A nanobody against an archaeal RelE/ParE family toxin

A lone tyrosine is the only aromatic residue in the site considered here, on a type II toxin-antitoxin system RelE/ParE family toxin from Archaea. It lies on a strand near the start of the chain, beside a helical surface of mixed aliphatic and charged side chains. The binder is a nanobody of 115 residues. All structures and binding effects described here are computed predictions, not measurements.

Target sequence: MMKSQILYEKEALKELDKLEPSISRRIIKKIEDMSENPSSCDIKKLKGSNDYRLRVGDYRIIFVFDKDLIKIIKVGHRQQIYD

Starting nanobody: QVQLVESGGGLVQAGGSLRLSCAASGFDFSETFLYWYRQAPGKEREWVAAIAPNNSVTEYADSVKGRFTISRDNAKNTVYLQMNSLKPEDTAVYYCYVILGRIYWGQGTQVTVSA

Structure prediction before any mutation:
Amino acid sequence: MMKSQILYEKEALKELDKLEPSISRRIIKKIEDMSENPSSCDIKKLKGSNDYRLRVGDYRIIFVFDKDLIKIIKVGHRQQIYD
Amino acid sequence: QVQLVESGGGLVQAGGSLRLSCAASGFDFSETFLYWYRQAPGKEREWVAAIAPNNSVTEYADSVKGRFTISRDNAKNTVYLQMNSLKPEDTAVYYCYVILGRIYWGQGTQVTVSA
């Protein structure tokens, strides 16, 4: 079974760089866990798009699948993501 | 331990070129995405370019597209940023960047582009 490669898009990287390091590390770890075992993660397909959402505590990660690649599009607090 | 060491920065006139290098160690370089970031004085850190492992898939910020080229040499564990047609707006500290359970970046290398 081949592990998906993870690309962090510019907005996701910007948000991760702003967060407290311990929070950022927790989110990155969960993204990596998702790439290895998605069934163990709180994942939801978003209506009207090809986007998916991973939940990590109060944070939401928006991502897409692109062949063998997971593209991390957006990271934000649940209040920001739901605007 | 993960280490990233940037080099190749300097002072150059507008229209000139520089090639930055980032020597990497402490992780599986050939299986890892590498990124370049920059930060100008008083500005937010800005993503510049990314390169995929084992493939030549590359992405660039709009502000540098067509002028900058990211490349990698897996035998040397080194990622490069070729910067052509430099502008004063490209003046910044340039960092290479990886994500391996957390964010890692090097000390940075200063690029100064004079008018």
């Amino acid at each position: 079974m081949m592990k998906s490669q993870i690309l962090y898009e510019k907005e996701a990287l910007k948000e991760l760089d702003k967060l407290e390091p311990s929070i950022s590390r927790r989110i990155i770890k969960k993204i990596e866990d998702m790439s290895e075992n998605p069934s163990s993660c709180d994942i939801k397909k978003l209506k009207g798009s090809n986007d998916y959402r991973l939940r990590v505590g109060d944070y939401r990660i928006i991502f897409v699948f692109d062949k063998d690649l997971i593209k991390i599009i957006k990271v934000g607090h649940r209040q920001q993501i739901y605007d | 331990q993960v280490q990233l060491v940037e080099s190749g920065g300097g002072l150059v006139q507008a229209g000139g070129s520089l090639r930055l290098s980032c020597a990497a160690s402490g992780f599986d370089f050939s299986e890892t995405f590498l990124y370049w970031y920059r930060q100008a004085p008083g500005k937010e850190r800005e993503w510049v370019a990314a390169i995929a492992p084992n493939n030549s898939v590359t992405e660039y910020a709009d502000s540098v597209k067509g002028r900058f080229t990211i490349s990698r040499d897996n035998a040397k564990n080194t990622v490069y940023l070729q910067m052509n047609s430099l502008k004063p707006e490209d003046t910044a500290v340039y960092y290479c960047y990886v994500i391996l359970g957390r964010i890692y970046w090097g000390q940075g290398t200063q690029v100064t582009v004079s008018a």

Residues are numbered sequentially along each chain, without an antibody numbering scheme. In the starting model, the nanobody's Phe33 and Tyr35 in CDR1 cover the target strand around Leu7 and Tyr8, while CDR3 reaches the helices. Each step makes one or more replacements in the nanobody and is compared with the parent sequence, meaning the best design so far. Replacements are carried forward only when the variant ranks better.

Step 1 combines Pro53Leu in CDR2 with Ile103Val in CDR3, and predicted binding is far weaker. In the parent, Pro53 rests against the target's Gln5 and Ile103 against its Leu16. The variant cannot be placed reliably on the target. Leucine removes the backbone restraint of proline and valine shortens a hydrophobic contact, so either could be responsible.

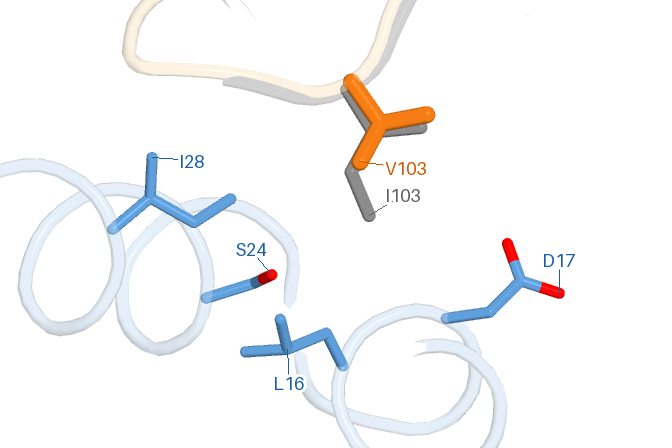
Ile103Val laid onto the earlier pose near target Leu16 and Ile28, with the old side chain gray, the new one orange and target residues blue. The close-ups each come from a single predicted structure, whose polar contacts are dashed; only those that persist from model to model count as bonds in the text.

Step 2 makes Tyr97Asn and Ile99Leu in CDR3, and the variant ranks worse. Ile99 sits among the target's Tyr8, Leu13 and Ile28, whereas Tyr97 only grazes Leu13 and Asp17. The variant's pose is uncertain. Leucine keeps the hydrophobicity but branches differently, which may fit this cluster less well, although the lost aromatic ring could also matter.

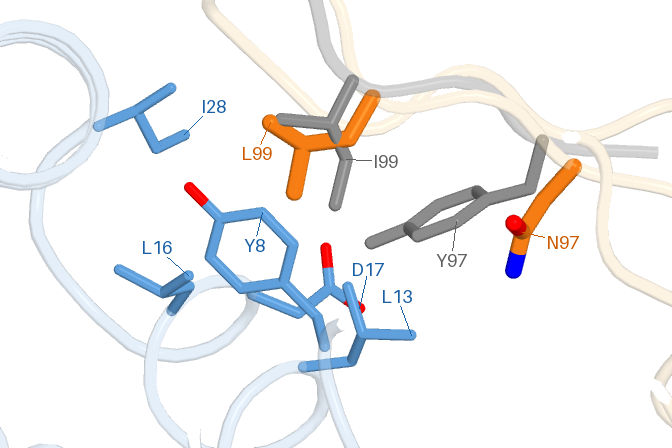
Ile99Leu and Tyr97Asn near target Tyr8, Leu13, Asp17 and Ile28.

With Ala50Met and Pro53Gln in CDR2, step 3 lowers predicted affinity. Ala50 lies at the edge of contact with the target's Leu7, and Pro53 meets Gln5. No dependable complex emerges. Methionine may need more room than the alanine site offers, but its effect cannot be separated from that of the glutamine.

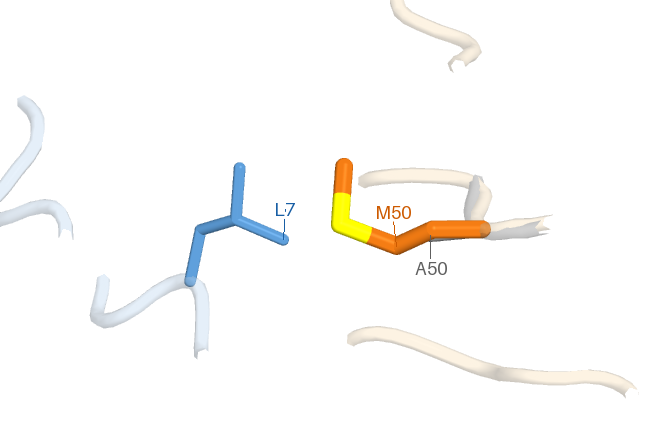
Ala50Met laid onto the earlier pose beside target Leu7.

Step 4 introduces Glu31Arg in CDR1 and Ala52Ser in CDR2, and the variant is predicted to bind better. Glu31 only brushes the target's Gln5, and neither new side chain holds a persistent contact, so the contacts do not explain the gain. Both replacements enter the parent sequence.

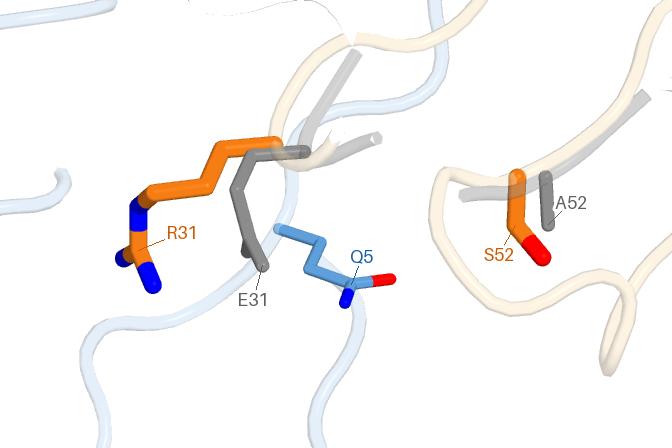
Glu31Arg and Ala52Ser, shown with target Gln5.

Step 5 pairs Tyr35Phe in CDR1 with Ile103Leu in CDR3 and gives a large predicted loss. Tyr35 lies against the target's Leu7 and Leu13 and hydrogen bonds to the backbone of Tyr8, while Ile103 is only lightly engaged with Leu16 and Ile28. The variant has no trustworthy pose. Phenylalanine keeps the ring but lacks the hydroxyl, making the lost hydrogen bond a plausible cause, though it is not tested alone.

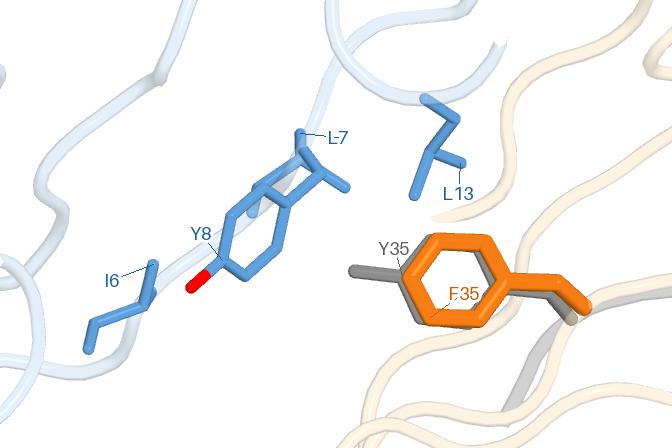
Tyr35Phe beside target Leu7, Tyr8 and Leu13.

In step 6, Asn55Gly and Val57Tyr alter CDR2, and predicted affinity rises. Neither original residue keeps a contact with the target. Gly55 also makes none, but the larger Tyr57 reaches the target's Leu7. Elsewhere, the nanobody's Glu59 loses a salt bridge with Lys71, and its Arg102 moves away from the like charge of Arg25. Added hydrophobic contact and a more flexible turn could each contribute, and both replacements are kept.

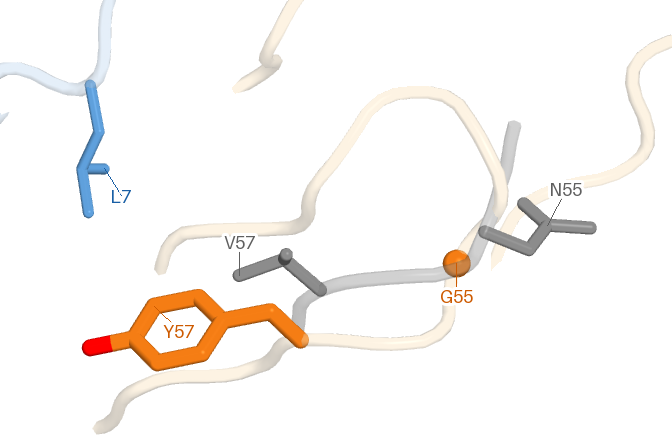
Val57Tyr and Asn55Gly, shown with target Leu7.

Step 7 makes the single replacement Arg102Tyr in CDR3, which ranks far worse. Arg102 lies against the target's Arg25, and with tyrosine there the complex is no longer predicted with confidence. Removing a positive charge beside another might seem helpful, but arginines can stack through their flat guanidinium groups. The long, flexible side chain may suit this spot better than a rigid ring, or its charge may matter more broadly.

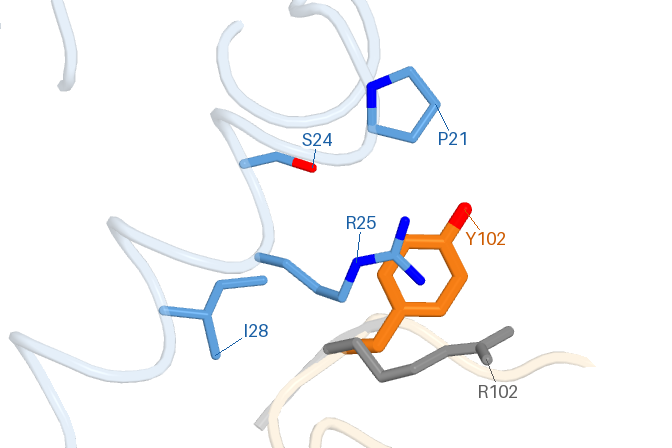
Arg102Tyr near target Pro21, Ser24, Arg25 and Ile28.

Step 8 brings together Tyr35Asp, Leu100Tyr and Arg102Thr, and the variant is predicted to bind much worse. It gives up the ring of Tyr35 against the target's Leu7, Tyr8 and Leu13, along with the contact of Arg102 with Arg25. Leu100 is only marginally in touch with Glu32. The new pose is unresolved. A short, charged aspartate is chemically a poor match for the hydrophobic patch, but it is only one of the possible causes.

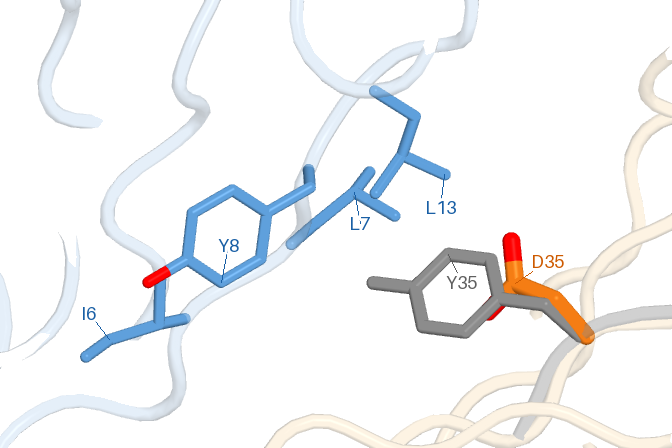
Tyr35Asp laid onto the earlier pose beside target Leu7, Tyr8 and Leu13.

Step 9 tests Tyr35Phe, Tyr97His and Gly101Gln, and predicted affinity falls sharply. In the parent, Tyr35 bonds to the backbone of the target's Tyr8, Tyr97 skims Asp17, and the backbone of Gly101 hydrogen bonds to Glu32. The variant finds no convincing placement. The hydroxyl at 35 is again missing, and a side chain at 101 may also disturb a loop shape that glycine permits.

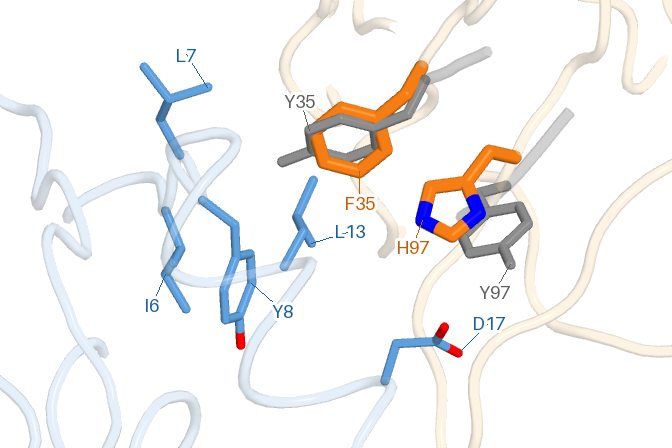
Tyr35Phe and Tyr97His near target Leu7, Tyr8, Leu13 and Asp17.

Step 10 spans the CDRs with Phe33Leu, Pro53Asn and Gly101Pro, and it ranks far worse. Phe33 covers the target's Gln5, Ile6, Leu7 and Leu69, with Pro53 also against Gln5. No reliable structure shows what takes the place of these contacts. Proline has no backbone NH to donate and tightly restricts the chain, so it could undo the bond between position 101 and the target's Glu32. The three effects are not separable.

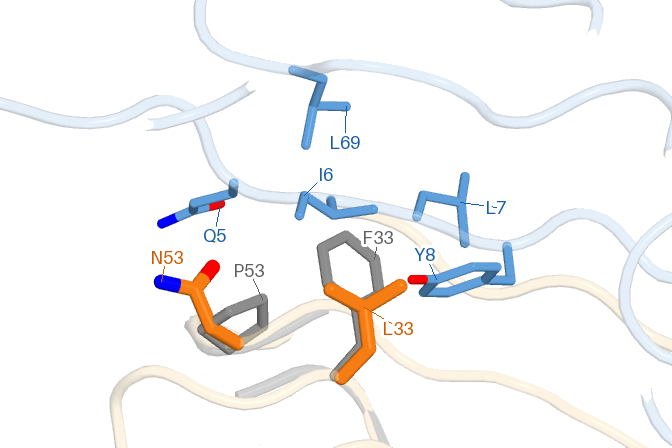
Phe33Leu and Pro53Asn laid onto the earlier pose near target Gln5, Ile6, Leu7 and Leu69.

For Tyr97Lys with Ile99Asn in step 11, predicted binding is much weaker. Lysine might in principle pair with the target's Asp17, which Tyr97 just reaches, but the pose is too uncertain to show this. Asparagine puts a polar amide where isoleucine meets Tyr8, Leu13 and Ile28. As in step 2, the result suggests that this CDR3 pair is sensitive, without showing which member matters more.

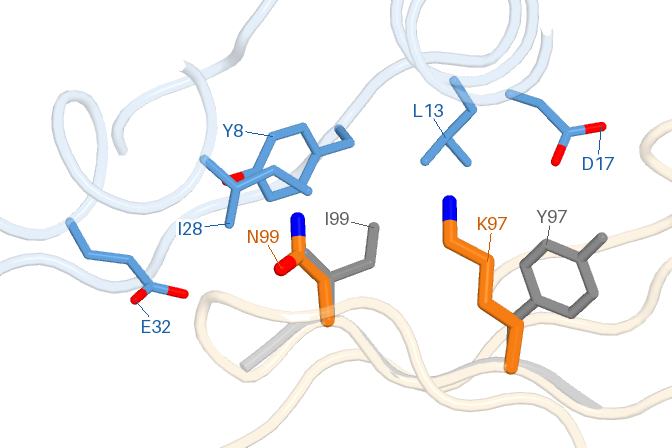
Ile99Asn and Tyr97Lys laid onto the earlier pose near target Tyr8, Leu13, Asp17 and Ile28.

Step 12 applies Phe33Val, Asn54Gly and Ile103Pro, producing a predicted gain. Val33 retains only the target's Leu7 from the broad footprint of phenylalanine, Pro103 meets Ile28 instead of Leu16, and position 54 remains out of contact. The nanobody's Tyr57 gains a hydrogen bond to Lys71 and its Tyr97 settles against Leu13, while its Arg45 loses a salt bridge with Asp17 and its Ile99 leaves Leu13. Smaller side chains and altered loop stiffness may let the surfaces fit together differently. No single replacement can be credited, and all three join the parent sequence.

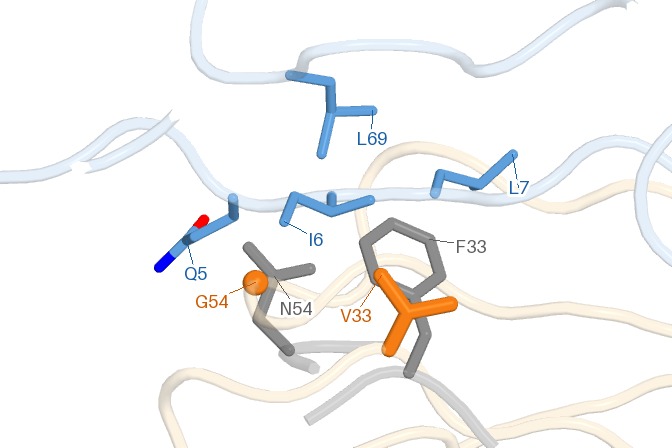
Phe33Val and Asn54Gly near target Gln5, Ile6, Leu7 and Leu69.

Step 13 exchanges two arginines through Arg31Tyr and Arg102Gln, with a large predicted loss. Arg31 has only a glancing contact with the target's Gln5, while Arg102 lies against Arg25 despite their like charges. The variant's position on the target is undetermined. The result agrees with a preference for arginine at 102, although the change at 31 may contribute.

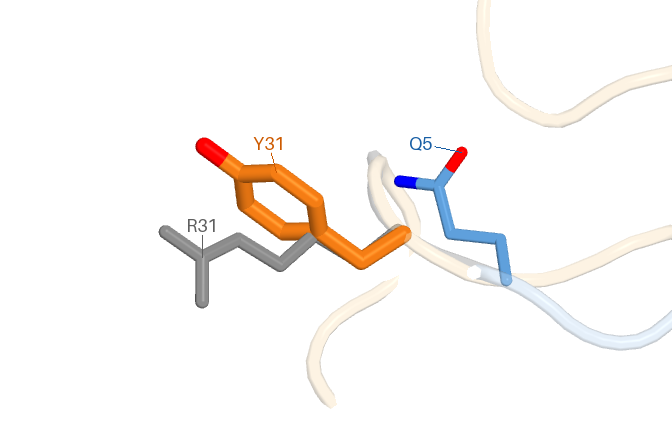
Arg31Tyr laid onto the earlier pose beside target Gln5.

Step 14 makes Leu100Arg alone in CDR3, and predicted binding is essentially unchanged. Like leucine, arginine only grazes the target's Glu32, and it forms no salt bridge. The position seems too peripheral for the change to matter, and Leu100 stays.

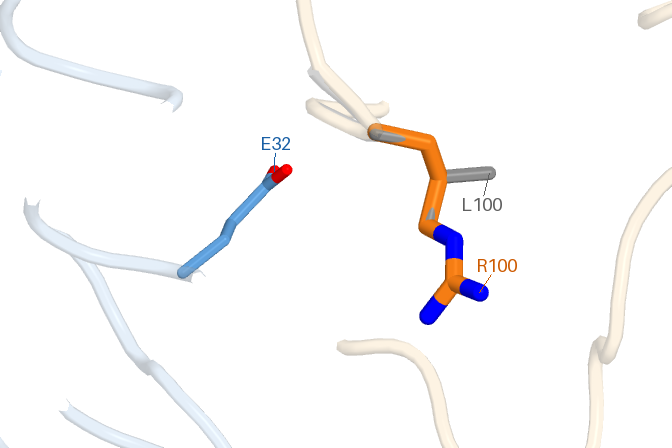
Leu100Arg beside target Glu32.

Gly101Met and Arg102Tyr make up step 15, which is predicted to bind far worse. They replace the residue whose backbone bonds to the target's Glu32 and the one lying against Arg25, and no well-defined complex results. Arg102Tyr alone gives a large predicted loss in step 7, so this step says little about methionine.

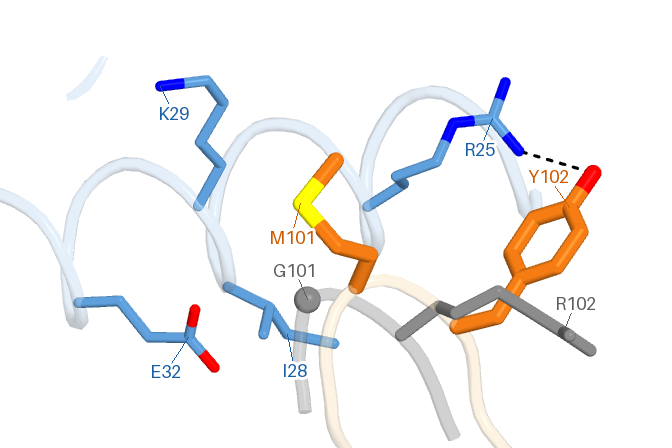
Gly101Met and Arg102Tyr near target Arg25, Ile28, Lys29 and Glu32.

Step 16 makes Pro53Thr alone in CDR2, and predicted binding is stronger. Proline rests against the target's Gln5, whereas threonine lies against Ile6, pairs with it backbone to backbone, and also hydrogen bonds to that backbone through its side chain. The pose shifts, and the nanobody's Arg31 now forms salt bridges with Glu32 and Glu36. Its Tyr57 gives up Leu7 and Lys71, and its Ile99 leaves Tyr8.

Threonine supplies a backbone NH and a hydroxyl, both absent from proline, which probably suit the edge of the target strand. Leucine, glutamine and asparagine also have the NH, but they appear only in earlier parents and alongside other replacements, so their poorer rankings are not a direct comparison. Thr53 is carried forward.

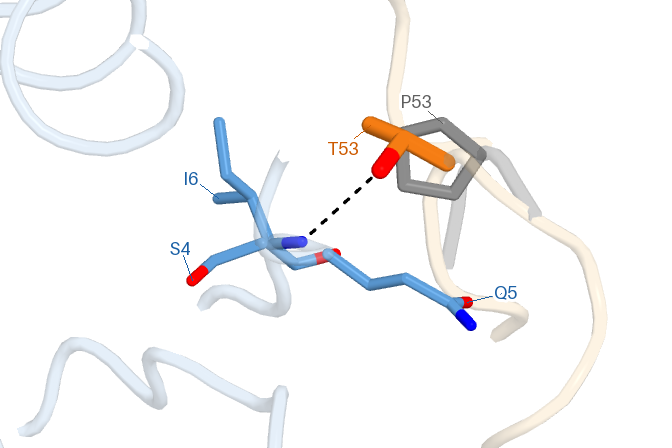
Pro53Thr near target Ser4, Gln5 and Ile6, with the old binder laid onto the new pose.

With Ser56Asp in CDR2, step 17 ranks about the same. Both residues hydrogen bond to the target's Gln5 through backbone and side chain. Aspartate adds close contact with Gln5 but brings a negative charge near Asp68, and the two effects may cancel. The parent keeps Ser56.

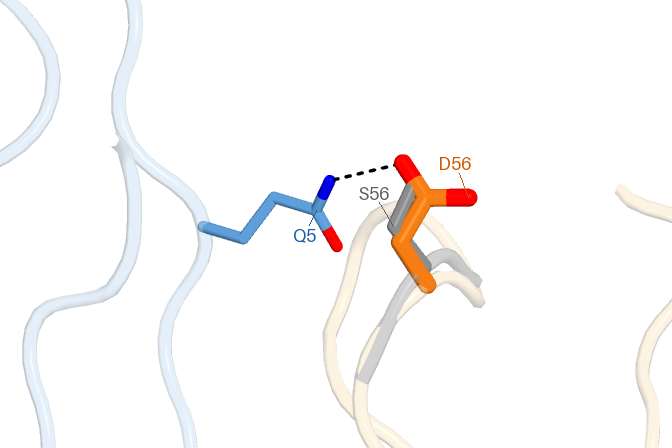
Ser56Asp beside target Gln5.

Step 18 makes Tyr57Arg in CDR2, and predicted affinity falls steeply. In the shifted pose, Tyr57 lies against the target's Gln5, Asp68 and Leu69 and hydrogen bonds to Asp68. Arginine keeps the Leu69 contact and forms salt bridges with Asp66 and Asp68, and the nanobody's Glu59 moves away from the like charge of Glu9. These apparent benefits do not offset the change, suggesting that the ring's close fit is worth more here than charge pairs that are probably exposed to solvent.

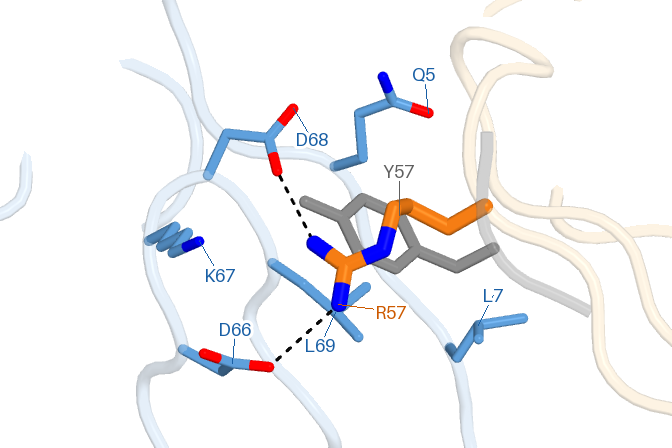
Tyr57Arg among target Gln5, Asp66, Asp68 and Leu69.

Step 19 combines Leu34Met in CDR1 with Leu100Arg in CDR3, and there is no clear predicted gain or loss. Position 34 stays out of contact. Leu100 only skirts the target's Arg25 and Ile28, whereas Arg100 forms a salt bridge with Glu32. However, the nanobody's Arg31 loses its own bridge to that glutamate, so the arginines may simply trade a partner. Glu59 also moves away from the target's Glu9. Neither replacement is kept.

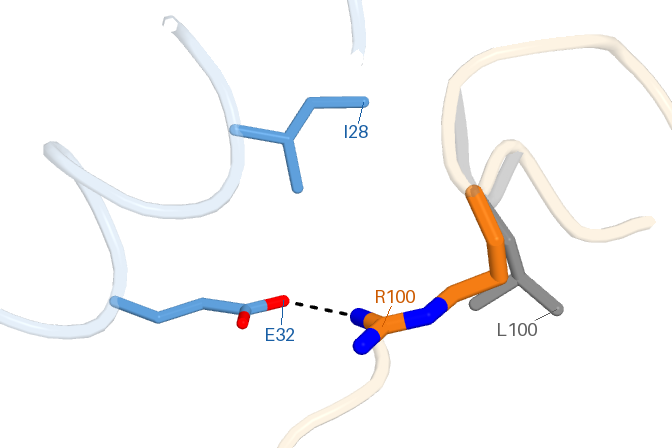
Leu100Arg near target Ile28 and Glu32.

The best design is the one from step 16. It carries Glu31Arg, Phe33Val, Ala52Ser, Pro53Thr, Asn54Gly, Asn55Gly, Val57Tyr and Ile103Pro, ranks far better than the starting nanobody, and has a confidently predicted interface.

Final nanobody: QVQLVESGGGLVQAGGSLRLSCAASGFDFSRTVLYWYRQAPGKEREWVAAISTGGSYTEYADSVKGRFTISRDNAKNTVYLQMNSLKPEDTAVYYCYVILGRPYWGQGTQVTVSA

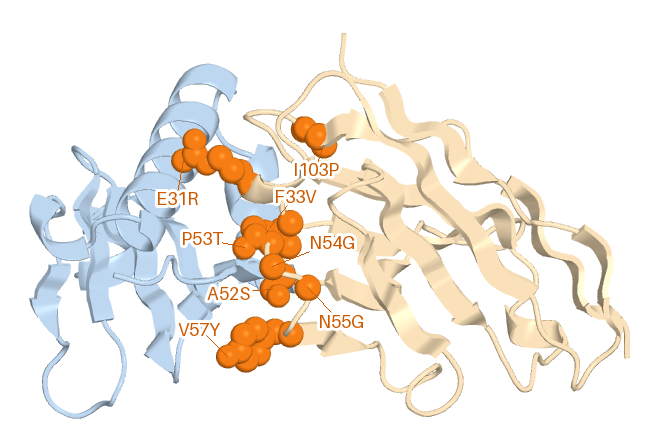
The whole final complex, with the target pale blue, the binder pale orange and side chains that differ from the start as orange spheres.

The predictions favor a binder that hydrogen bonds along the target strand from Gln5 to Tyr8 and covers the neighboring hydrophobic surface. In CDR2, this means threonine at 53 against the backbone of Ile6, with small residues around it (Ser52, Gly54, Gly55 and Ser56) bonding to Gln5. Tyrosine suits position 57, beside the target's Asp68 and Leu69. In CDR1, a compact Val33 covers Ile6 to Tyr8, Tyr35 offers a ring to Leu13 and a hydroxyl to the Tyr8 backbone, and Arg31 pairs with Glu32 and Glu36. In CDR3, Tyr97 meets the target's Leu13, Pro103 meets Asp17, and the hydrophobic Ile99 lies among Leu13, Leu16 and Ile28. In the framework, Trp47 rests against Lys10, and nearby Glu59 of CDR2 pairs with Lys71.

The clearest replacements to avoid are arginine at 57 and tyrosine at 102, each a large predicted loss on its own. The predictions also favor leaving Tyr35, Tyr97, Ile99 and Gly101 intact, although that evidence comes from combined replacements. Gly101 and Arg102 are tested only before the pose shifts, and neither is among the final contacts. Added charge at 56 or 100 brings no predicted benefit, and a new salt bridge is no reason to give up a well-fitted ring.